Researcher: Our target is an HD/PDEase domain-containing protein from the bacterium Haliea sp., and the sequence we have may be just one domain of it. HD domains take their name from the conserved histidine and aspartate residues that typically hold a metal ion. The starting binder is a minibinder of 91 residues.
Target sequence: MLQYFDRRDLMYLERVIRFACDAHIGQKRKYTNEPYVIHPMNVCKLLRQHYPDATRAMVYAAILHDTVEDTHVTLGDIADEFGYDVMELVEWLTDISVKSDGNRAKRKAIDRQHISEAPFEAQLIKVADIMDNTKDIVDNDENFAKVYLNEVRQTLDVMKPDVKEQELWCLTSQQIDDGMRRLV
Starting binder: MKEEKEKLAEELNRFVREIIPKIKKGISKEEFNKEIKKAYKLLKKLEDDEEFKEFVEEVEELLDFLEEIFKRNKPEILKLIGKMLEAYYSQ

Structure prediction before any mutation:
């Protein structure tokens, strides 16, 4: 039987993927030149693989997490299409610093504080985001990897205790440590 | 006969198991339309049988969904949707 094909879930999933694909149209991953939307799809996959209790809102927010940051999409657009629970998660996942706030270190500190105040669900999506971004960073850009791995280590360290207990956090923390060891 | 209808149902189940990997690999629009049309013809042979009612409804919903995503999306986006569907249902 087709017991794993709930049409309502498939319909909503196609909607959110199509929305993300349209939003990121023409954007490419820096090191691979693949369509940018592959990144949020990988984040969703990692979240579901390591946290199978992820809610529909968490799945959609993972797919949409960079749309406000990197495109013309607004939080209002997300609320209208997917509801306030999805919009609120994306809001937490959207950096709040601007260039006038200072140098990179100052801006990263502001955005790190923002995510440190986020609910469990948003922080766990952020962990999956870091996991996808750090998997190949040493191989792709060894010089930047030193900066980036230190930044995301700090982000992981400020997360809530119940997030730090999750498999996804532990695996991501180990991946960062392994990457730092390779750079020594 | 009932045996013939069970064979038709098995053929539809094979279509369901195979279509998502094909979408992931980049099935052409022409090949997809051919597969869907074939699946609907098989489904019609079962649609009036009460024993297969629930199965027919589930397959029809899946076929409707697959047609919608093919109409709306470019080939490269369809491959990404196929990857996500495979990951979603491999759990």
């Amino acid at each position: 039987m087709l017991q794993y094909f709930d049409r309502r879930d498939l319909m909503y999933l196609e909607r959110v993927i199509r929305f993300a694909c349209d939003a990121h149209i023409g954007q490419k991953r820096k090191y691979t030149n693949e369509p940018y939307v592959i990144h949020p799809m990988n984040v969703c996959k990692l979240l579901r693989q390591h946290y199978p209790d992820a809610t529909r809102a968490m799945v959609y927010a993972a797919i949409l997490h960079d749309t406000v940051e990197d495109t013309h999409v607004t939080l209002g657009d997300i609320a209208d299409e997917f509801g306030y629970d999805v919009m609120e998660l994306v809001e937490w996942l959207t950096d709040i610093s601007v260039k006038s706030d200072g140098n990179r270190a100052k801006r990263k500190a502001i955005d790190r504080q923002h995510i440190s105040e986020a609910p469990f669900e948003a922080q766990l999506i952020k962990v999956a985001d870091i996991m996808d971004n750090t998997k190949d960073i040493v191989d792709n850009d060894e010089n930047f990897a030193k900066v980036y791995l230190n930044e995301v280590r700090q982000t992981l360290d400020v997360m809530k205790p119940d997030v730090k207990e999750q498999e996804l956090w532990c695996l991501t923390s180990q991946q960062i440590d392994d990457g730092m060891r390779r750079l020594v | 006969m009932k045996e013939e209808k069970e064979k038709l149902a098995e053929e539809l189940n094979r279509f369901v198991r195979e279509i998502i990997p094909k979408i992931k690999k980049g099935i052409s629009k022409e090949e997809f339309n051919k597969e869907i049309k074939k699946a609907y013809k098989l489904l019609k042979k079962l649609e009036d049988d009460e024993e297969f009612k629930e199965f027919v409804e589930e397959v029809e919903e899946l076929l409707d969904f697959l047609e919608e995503i093919f109409k709306r999306n470019k080939p490269e986006i369809l491959k990404l949707i196929g990857k996500m569907l495979e990951a979603y249902y491999s759990q």
What does the site look like?

Modeller: It is mostly helical, with the flexible N-terminus alongside. Target residues M1, L2, Y4 and F5 offer a greasy, partly aromatic edge. Next to them, L10, L13, I17, M41 and I63 form a nonpolar strip, and charged residues surround it: R7, E14, R18, K45 and R48. The binder covers this with three helices. V16 and I20 on helix 1 meet F5. Helix 3 brings F65 to L10 and E14, and R72 to a salt bridge with E14. Helix 4 lays I77, L80, I81 and M84 along the strip, with Y88 near L13 and R48. Everything here, structures and outcomes alike, is computational prediction; no assay stands behind it.

Researcher: Start with a double mutant, R72Y on helix 3 and M84L on helix 4. How does it compare with the parent, the starting design?

Modeller: It scores below the parent, which stays in place. In the parent, R72 pairs with E14, though it also sits near the like-charged R18, and M84 reaches L13, I17, M41, C44 and I63. The mutant has no reliable modelled pose, so its new contacts can't be read. Tyrosine carries no charge to answer E14, which may contribute, but the two mutations aren't separated.

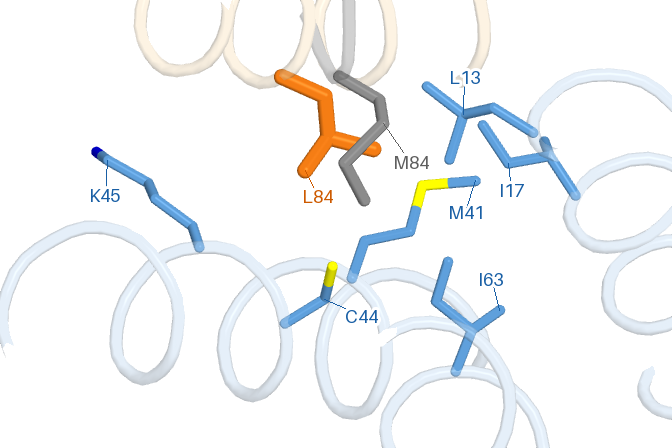
M84L in close-up, with the old side chain in gray, the new one in orange and target residues including L13, I17, M41 and I63 in blue. Throughout, dashed lines are the polar contacts of just the one model drawn; the discussion ignores those that don't recur across predictions.

Researcher: Now R72Y again, this time with E58Y, also on helix 3.

Modeller: This pair is computed to be unfavorable too, and the parent is unchanged. E58 has no steady contact with the target to begin with, while R72 again gives up its salt bridge with E14. That loss is common to both mutants and may matter, but neither tests R72Y alone, and this pose is also too uncertain to interpret.

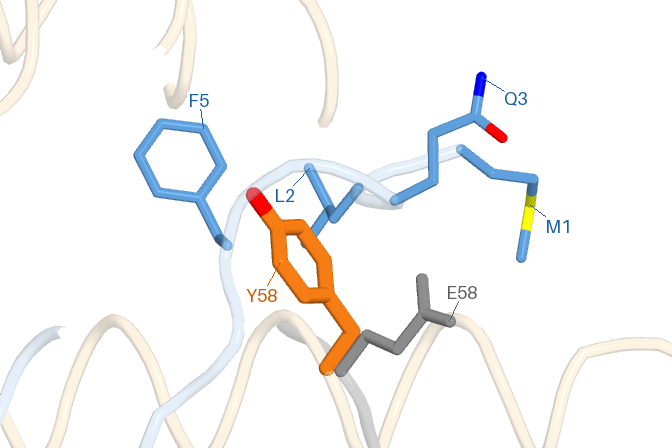
E58Y laid onto the parent's pose, with target residues M1, L2, Q3 and F5.

Researcher: What about a single charge reversal on helix 3, E61R?

Modeller: The mutation is expected to hurt, so the parent stays. E61 lies against the target's R7, a natural partner for an acid. Arginine would put two positive charges together, and that repulsion is the likely reason. No trustworthy pose shows where R61 would go.

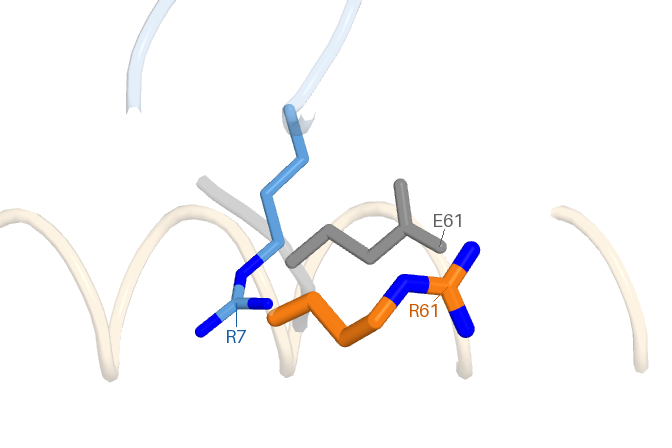
E61R laid onto the parent's pose, beside target residue R7.

Researcher: And I69M, further along the same helix?

Modeller: Predicted affinity rises, and I69M becomes the new parent. Both side chains pack against E14, so the direct contact hardly changes. The differences appear elsewhere: E61 now forms a salt bridge with R7, and the Y89 side chain hydrogen-bonds to the backbone of D6. Methionine's longer, more flexible chain may simply be easier to accommodate here, but the local contact doesn't prove it.

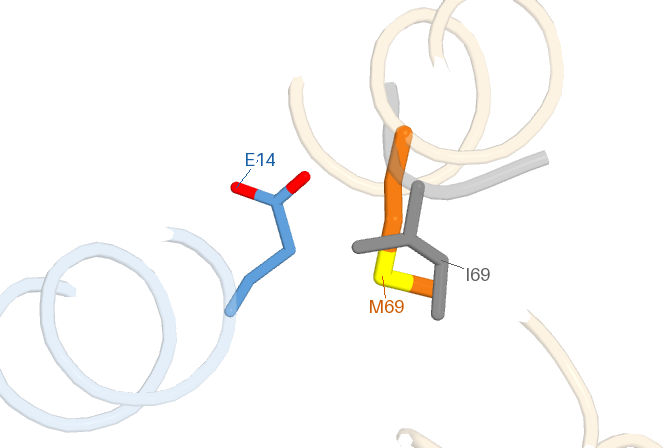
I69M in close-up against target residue E14.

Researcher: With that parent, try Y88W near the end of helix 4.

Modeller: It comes out level with the parent, so it isn't carried forward. Y88 packs on L13 and R48, and its backbone hydrogen-bonds to R48. W88 keeps the packing, adds D9 and the target's V59, and hydrogen-bonds to D9, but the backbone bond to R48 is gone. Elsewhere, L80 loses M41 and L85 loses L13, while N13 gains a bond to the backbone of M1. The gains and losses plausibly cancel.

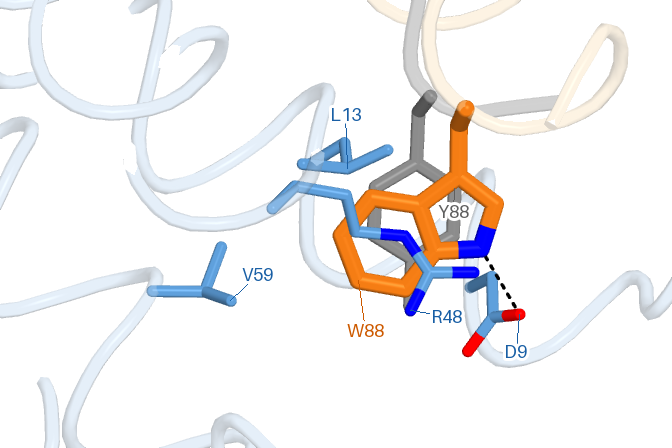
Y88W in close-up, with target residues D9, L13, R48 and V59.

Researcher: M84F, in the middle of helix 4?

Modeller: No real change is predicted, and the parent remains. M84 touches I17, M41 and C44 in this parent; F84 touches those plus L13 and I63. Against that, Y89 loses its hydrogen bond to the backbone of D6. The pocket seems to tolerate either large nonpolar side chain.

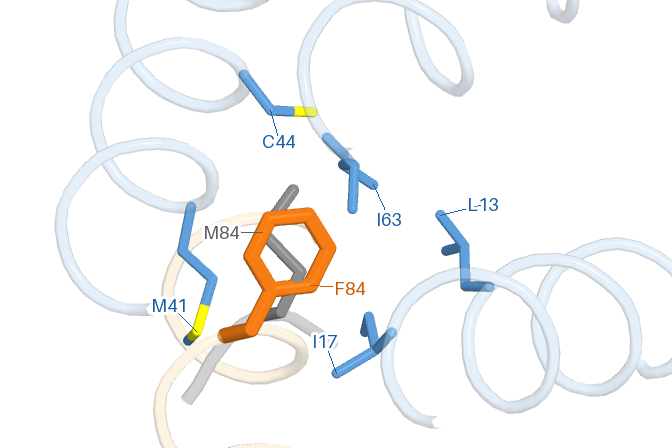
M84F in close-up, with target residues L13, I17, M41, C44 and I63.

Researcher: Next, two mutations at once: V16M on helix 1 and L62Y on helix 3.

Modeller: The pair is expected to reduce affinity, and the parent holds. V16 and L62 both pack on F5. In the mutant, M16 sits on M1 and Y62 on L10, so both leave that aromatic ring. E61 also loses its salt bridge with R7, and Y89 its bond to D6. Giving up the shared nonpolar contact with F5 is a reasonable suspect, though we can't say which mutation is responsible.

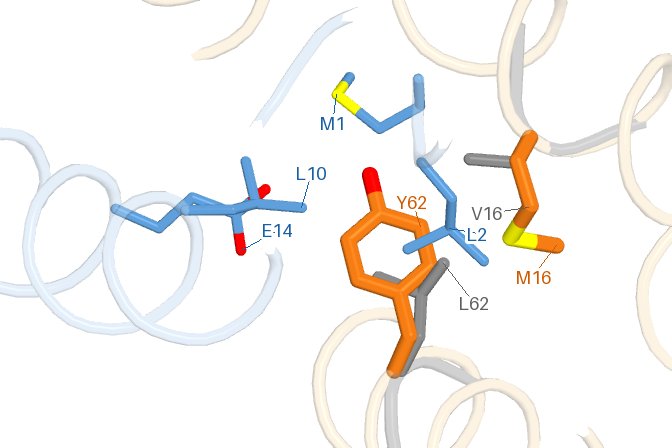
V16M and L62Y, with the parent laid onto the mutant's pose, near target residues M1, L2, L10 and E14.

Researcher: Q91A, at the very last residue?

Modeller: Predicted affinity stays about where it was, so the parent keeps its glutamine. Q91 packs on R48, and so does A91, small as it is. N13 picks up a hydrogen bond to the backbone of M1, without visible benefit to the score. The glutamine's polar end probably contributes little here.

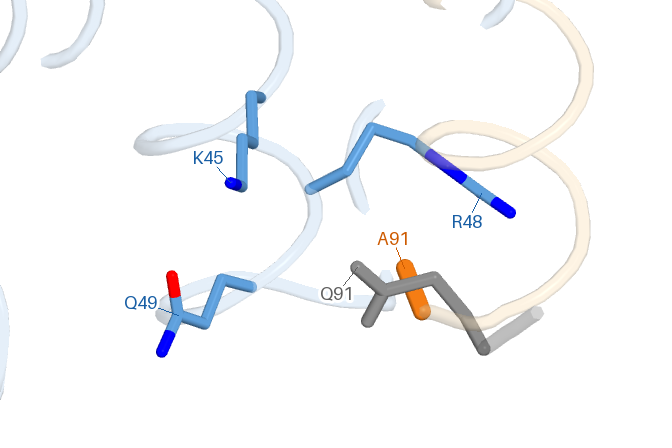
Q91A in close-up, with target residues K45, R48 and Q49.

Researcher: Back to position 72, now alone: R72D.

Modeller: R72D scores below the parent and is dropped. The salt bridge between R72 and E14 disappears, and D72 makes only slight contact with R18. L62 gains packing on L2, which evidently doesn't compensate. An acid facing the acidic E14 is the probable problem.

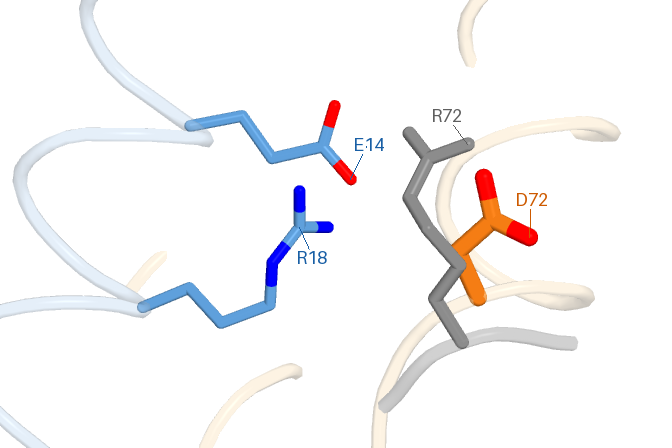
R72D in close-up, with target residues E14 and R18.

Researcher: Y88D, then, putting an acid near R48?

Modeller: It is computed to be unfavorable, and the parent stays. D88 does form a salt bridge with R48, but the packing on L13 and the backbone bond to R48 are lost. The whole pose shifts: A9 and F55 gain contacts with Y4, and F55 also reaches F5, while E61 lets go of R7 and F65 of L10. A small charged side chain is probably a poor replacement for nonpolar contact with L13.

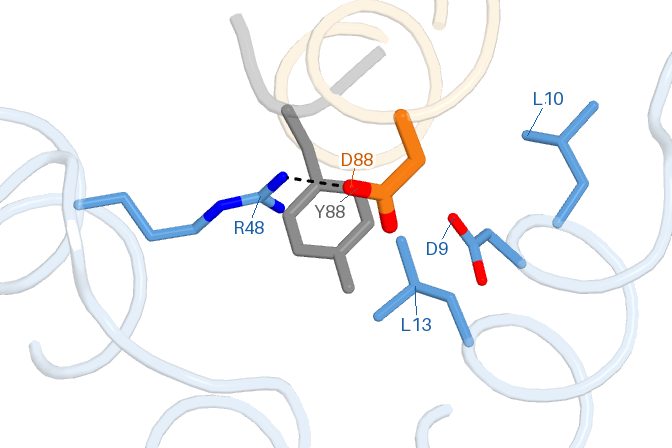
Y88D, with the parent laid onto the mutant's pose, near target residues D9, L10, L13 and R48.

Researcher: Same position, but nonpolar: Y88I?

Modeller: This one scores above the parent and replaces it. I88 still packs on L13, adds the target's V59, and keeps the backbone hydrogen bond to R48. Around it, L66 and M69 now touch L10, F65 trades E14 for R7, and R72 is no longer crowded by R18. E61 stops packing on R7. A fully nonpolar side chain appears to suit L13 and V59.

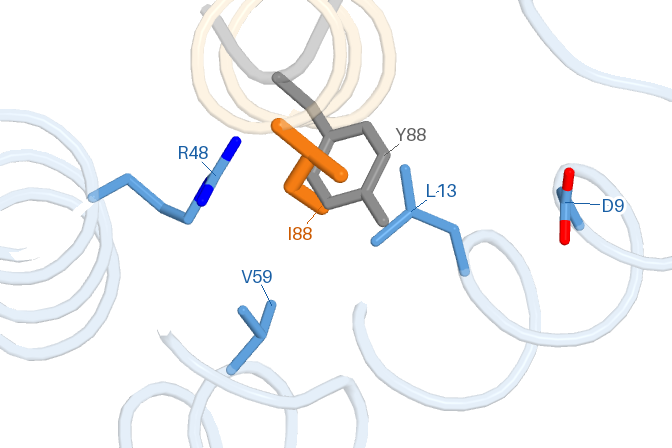
Y88I in close-up, with target residues D9, L13, R48 and V59.

Researcher: From that parent, a double mutant: E58L with I88L.

Modeller: Predicted affinity falls sharply, and the parent is kept. Yet the contacts look nearly intact. E58 only grazes L2, and L58 only grazes M1 and L2. L88 packs on L13 and V59 and keeps the backbone bond to R48, just as I88 does. The listed losses are a hydrogen bond from K83 to N42 and L85's packing on F5. Those seem too modest to explain so large a drop, and the pair doesn't say which mutation causes it.

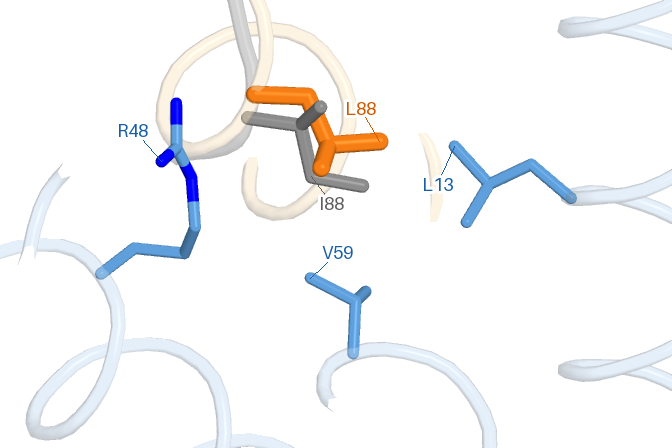
I88L in close-up, with target residues L13, R48 and V59.

Researcher: Then test position 58 by itself, with E58F.

Modeller: The mutation is expected to hurt, and the parent stands. F58 does pack on L2 and F5, and D64 gains a salt bridge with R7. But V16 and I20 come off F5, R17 comes off Y4, and R72 is again close to R18. The bulky ring may be taking space on F5 that helix 1 was using.

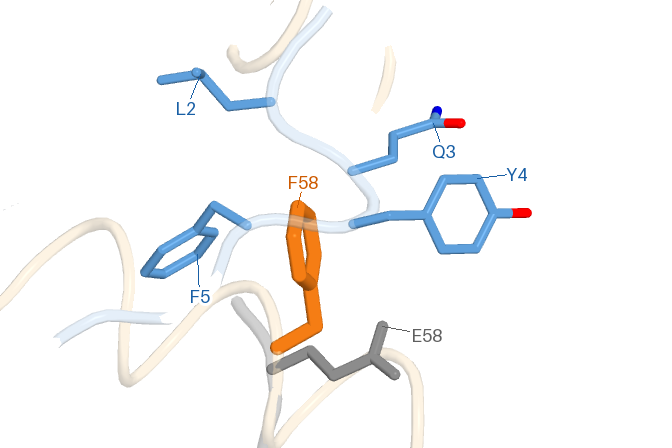
E58F, with the parent laid onto the mutant's pose, near target residues L2, Q3, Y4 and F5.

Researcher: I81R, on helix 4?

Modeller: It scores far below the parent, which doesn't change. I81 packs on E14 and I17. Arginine might have paired with E14, but no dependable pose shows it doing so. The likely cost is a charged side chain placed against nonpolar I17.

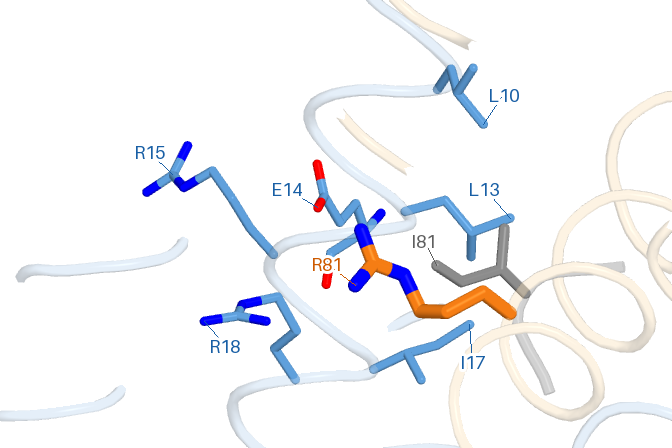
I81R laid onto the parent's pose, with target residues L10, L13, E14, I17 and R18.

Researcher: And K83W together with A87D, one turn apart on helix 4?

Modeller: The pair is expected to enhance affinity, and it becomes the parent. K83 packs on M41 and hydrogen-bonds to N42; W83 instead covers K45, R48 and Q49. A87 packs on K45, while D87 forms a salt bridge with R48. The pose shifts as well: E58 now packs on R7 and F65 on E14 and I17, at the expense of E61's salt bridge with R7 and F65's contacts with R7 and L10. An acid among basic residues makes sense, but the two mutations were never separated, so the credit is shared.

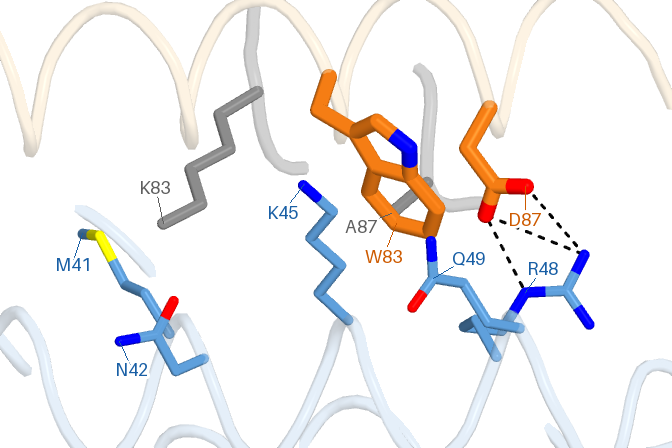
K83W and A87D in close-up, with target residues M41, N42, K45, R48 and Q49.

Researcher: So where does that leave the best design?

Modeller: It is this last parent, which carries I69M, Y88I, K83W and A87D, and it is predicted to be far better than the start.
Final binder: MKEEKEKLAEELNRFVREIIPKIKKGISKEEFNKEIKKAYKLLKKLEDDEEFKEFVEEVEELLDFLEEMFKRNKPEILKLIGWMLEDIYSQ
Its modelled interface is confident, and some partners have changed. R72 now pairs with D22, and E68 with R18. I88 packs on F5, D9, L10 and L13. M69 has no listed contact any more, so its benefit remains unexplained.

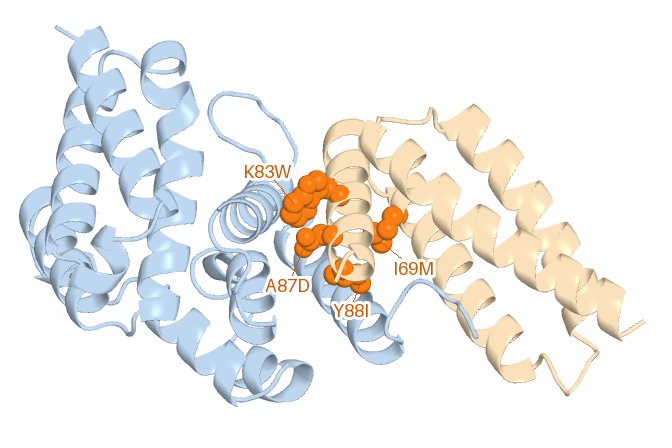
The whole final complex, with the target in pale blue, the binder in pale orange and the side chains that differ from the start shown as orange spheres.

Researcher: What does this target want from a binder, then?

Modeller: The predictions favor a nonpolar core on helix 4. Position 81 should stay nonpolar, since arginine is heavily penalized. Position 84 takes methionine or phenylalanine equally well; leucine was tried only in a losing pair. At 88, isoleucine beats tyrosine, tryptophan merely matches tyrosine, and aspartate does worse. Leucine there is unresolved, because it came with E58L.

Charges should oppose the target's. Keep arginine at 72, near E14 and D22, and avoid an acid there; tyrosine lost too, but only in pairs. Keep glutamate at 61 rather than arginine, with R7 close by. Beside K45 and R48, tryptophan at 83 with aspartate at 87 is favored as a combination.

Near the target's N-terminus, keep glutamate at 58: phenylalanine hurts, and the tyrosine and leucine pairs also lost. V16 and L62 are safer left alone, though only a joint change was tested. Methionine is preferred at 69, for reasons the contacts don't settle, and position 91 hardly matters. The broader lesson is that a new contact isn't enough: Y88D and E58F both gain some and still score below their parents.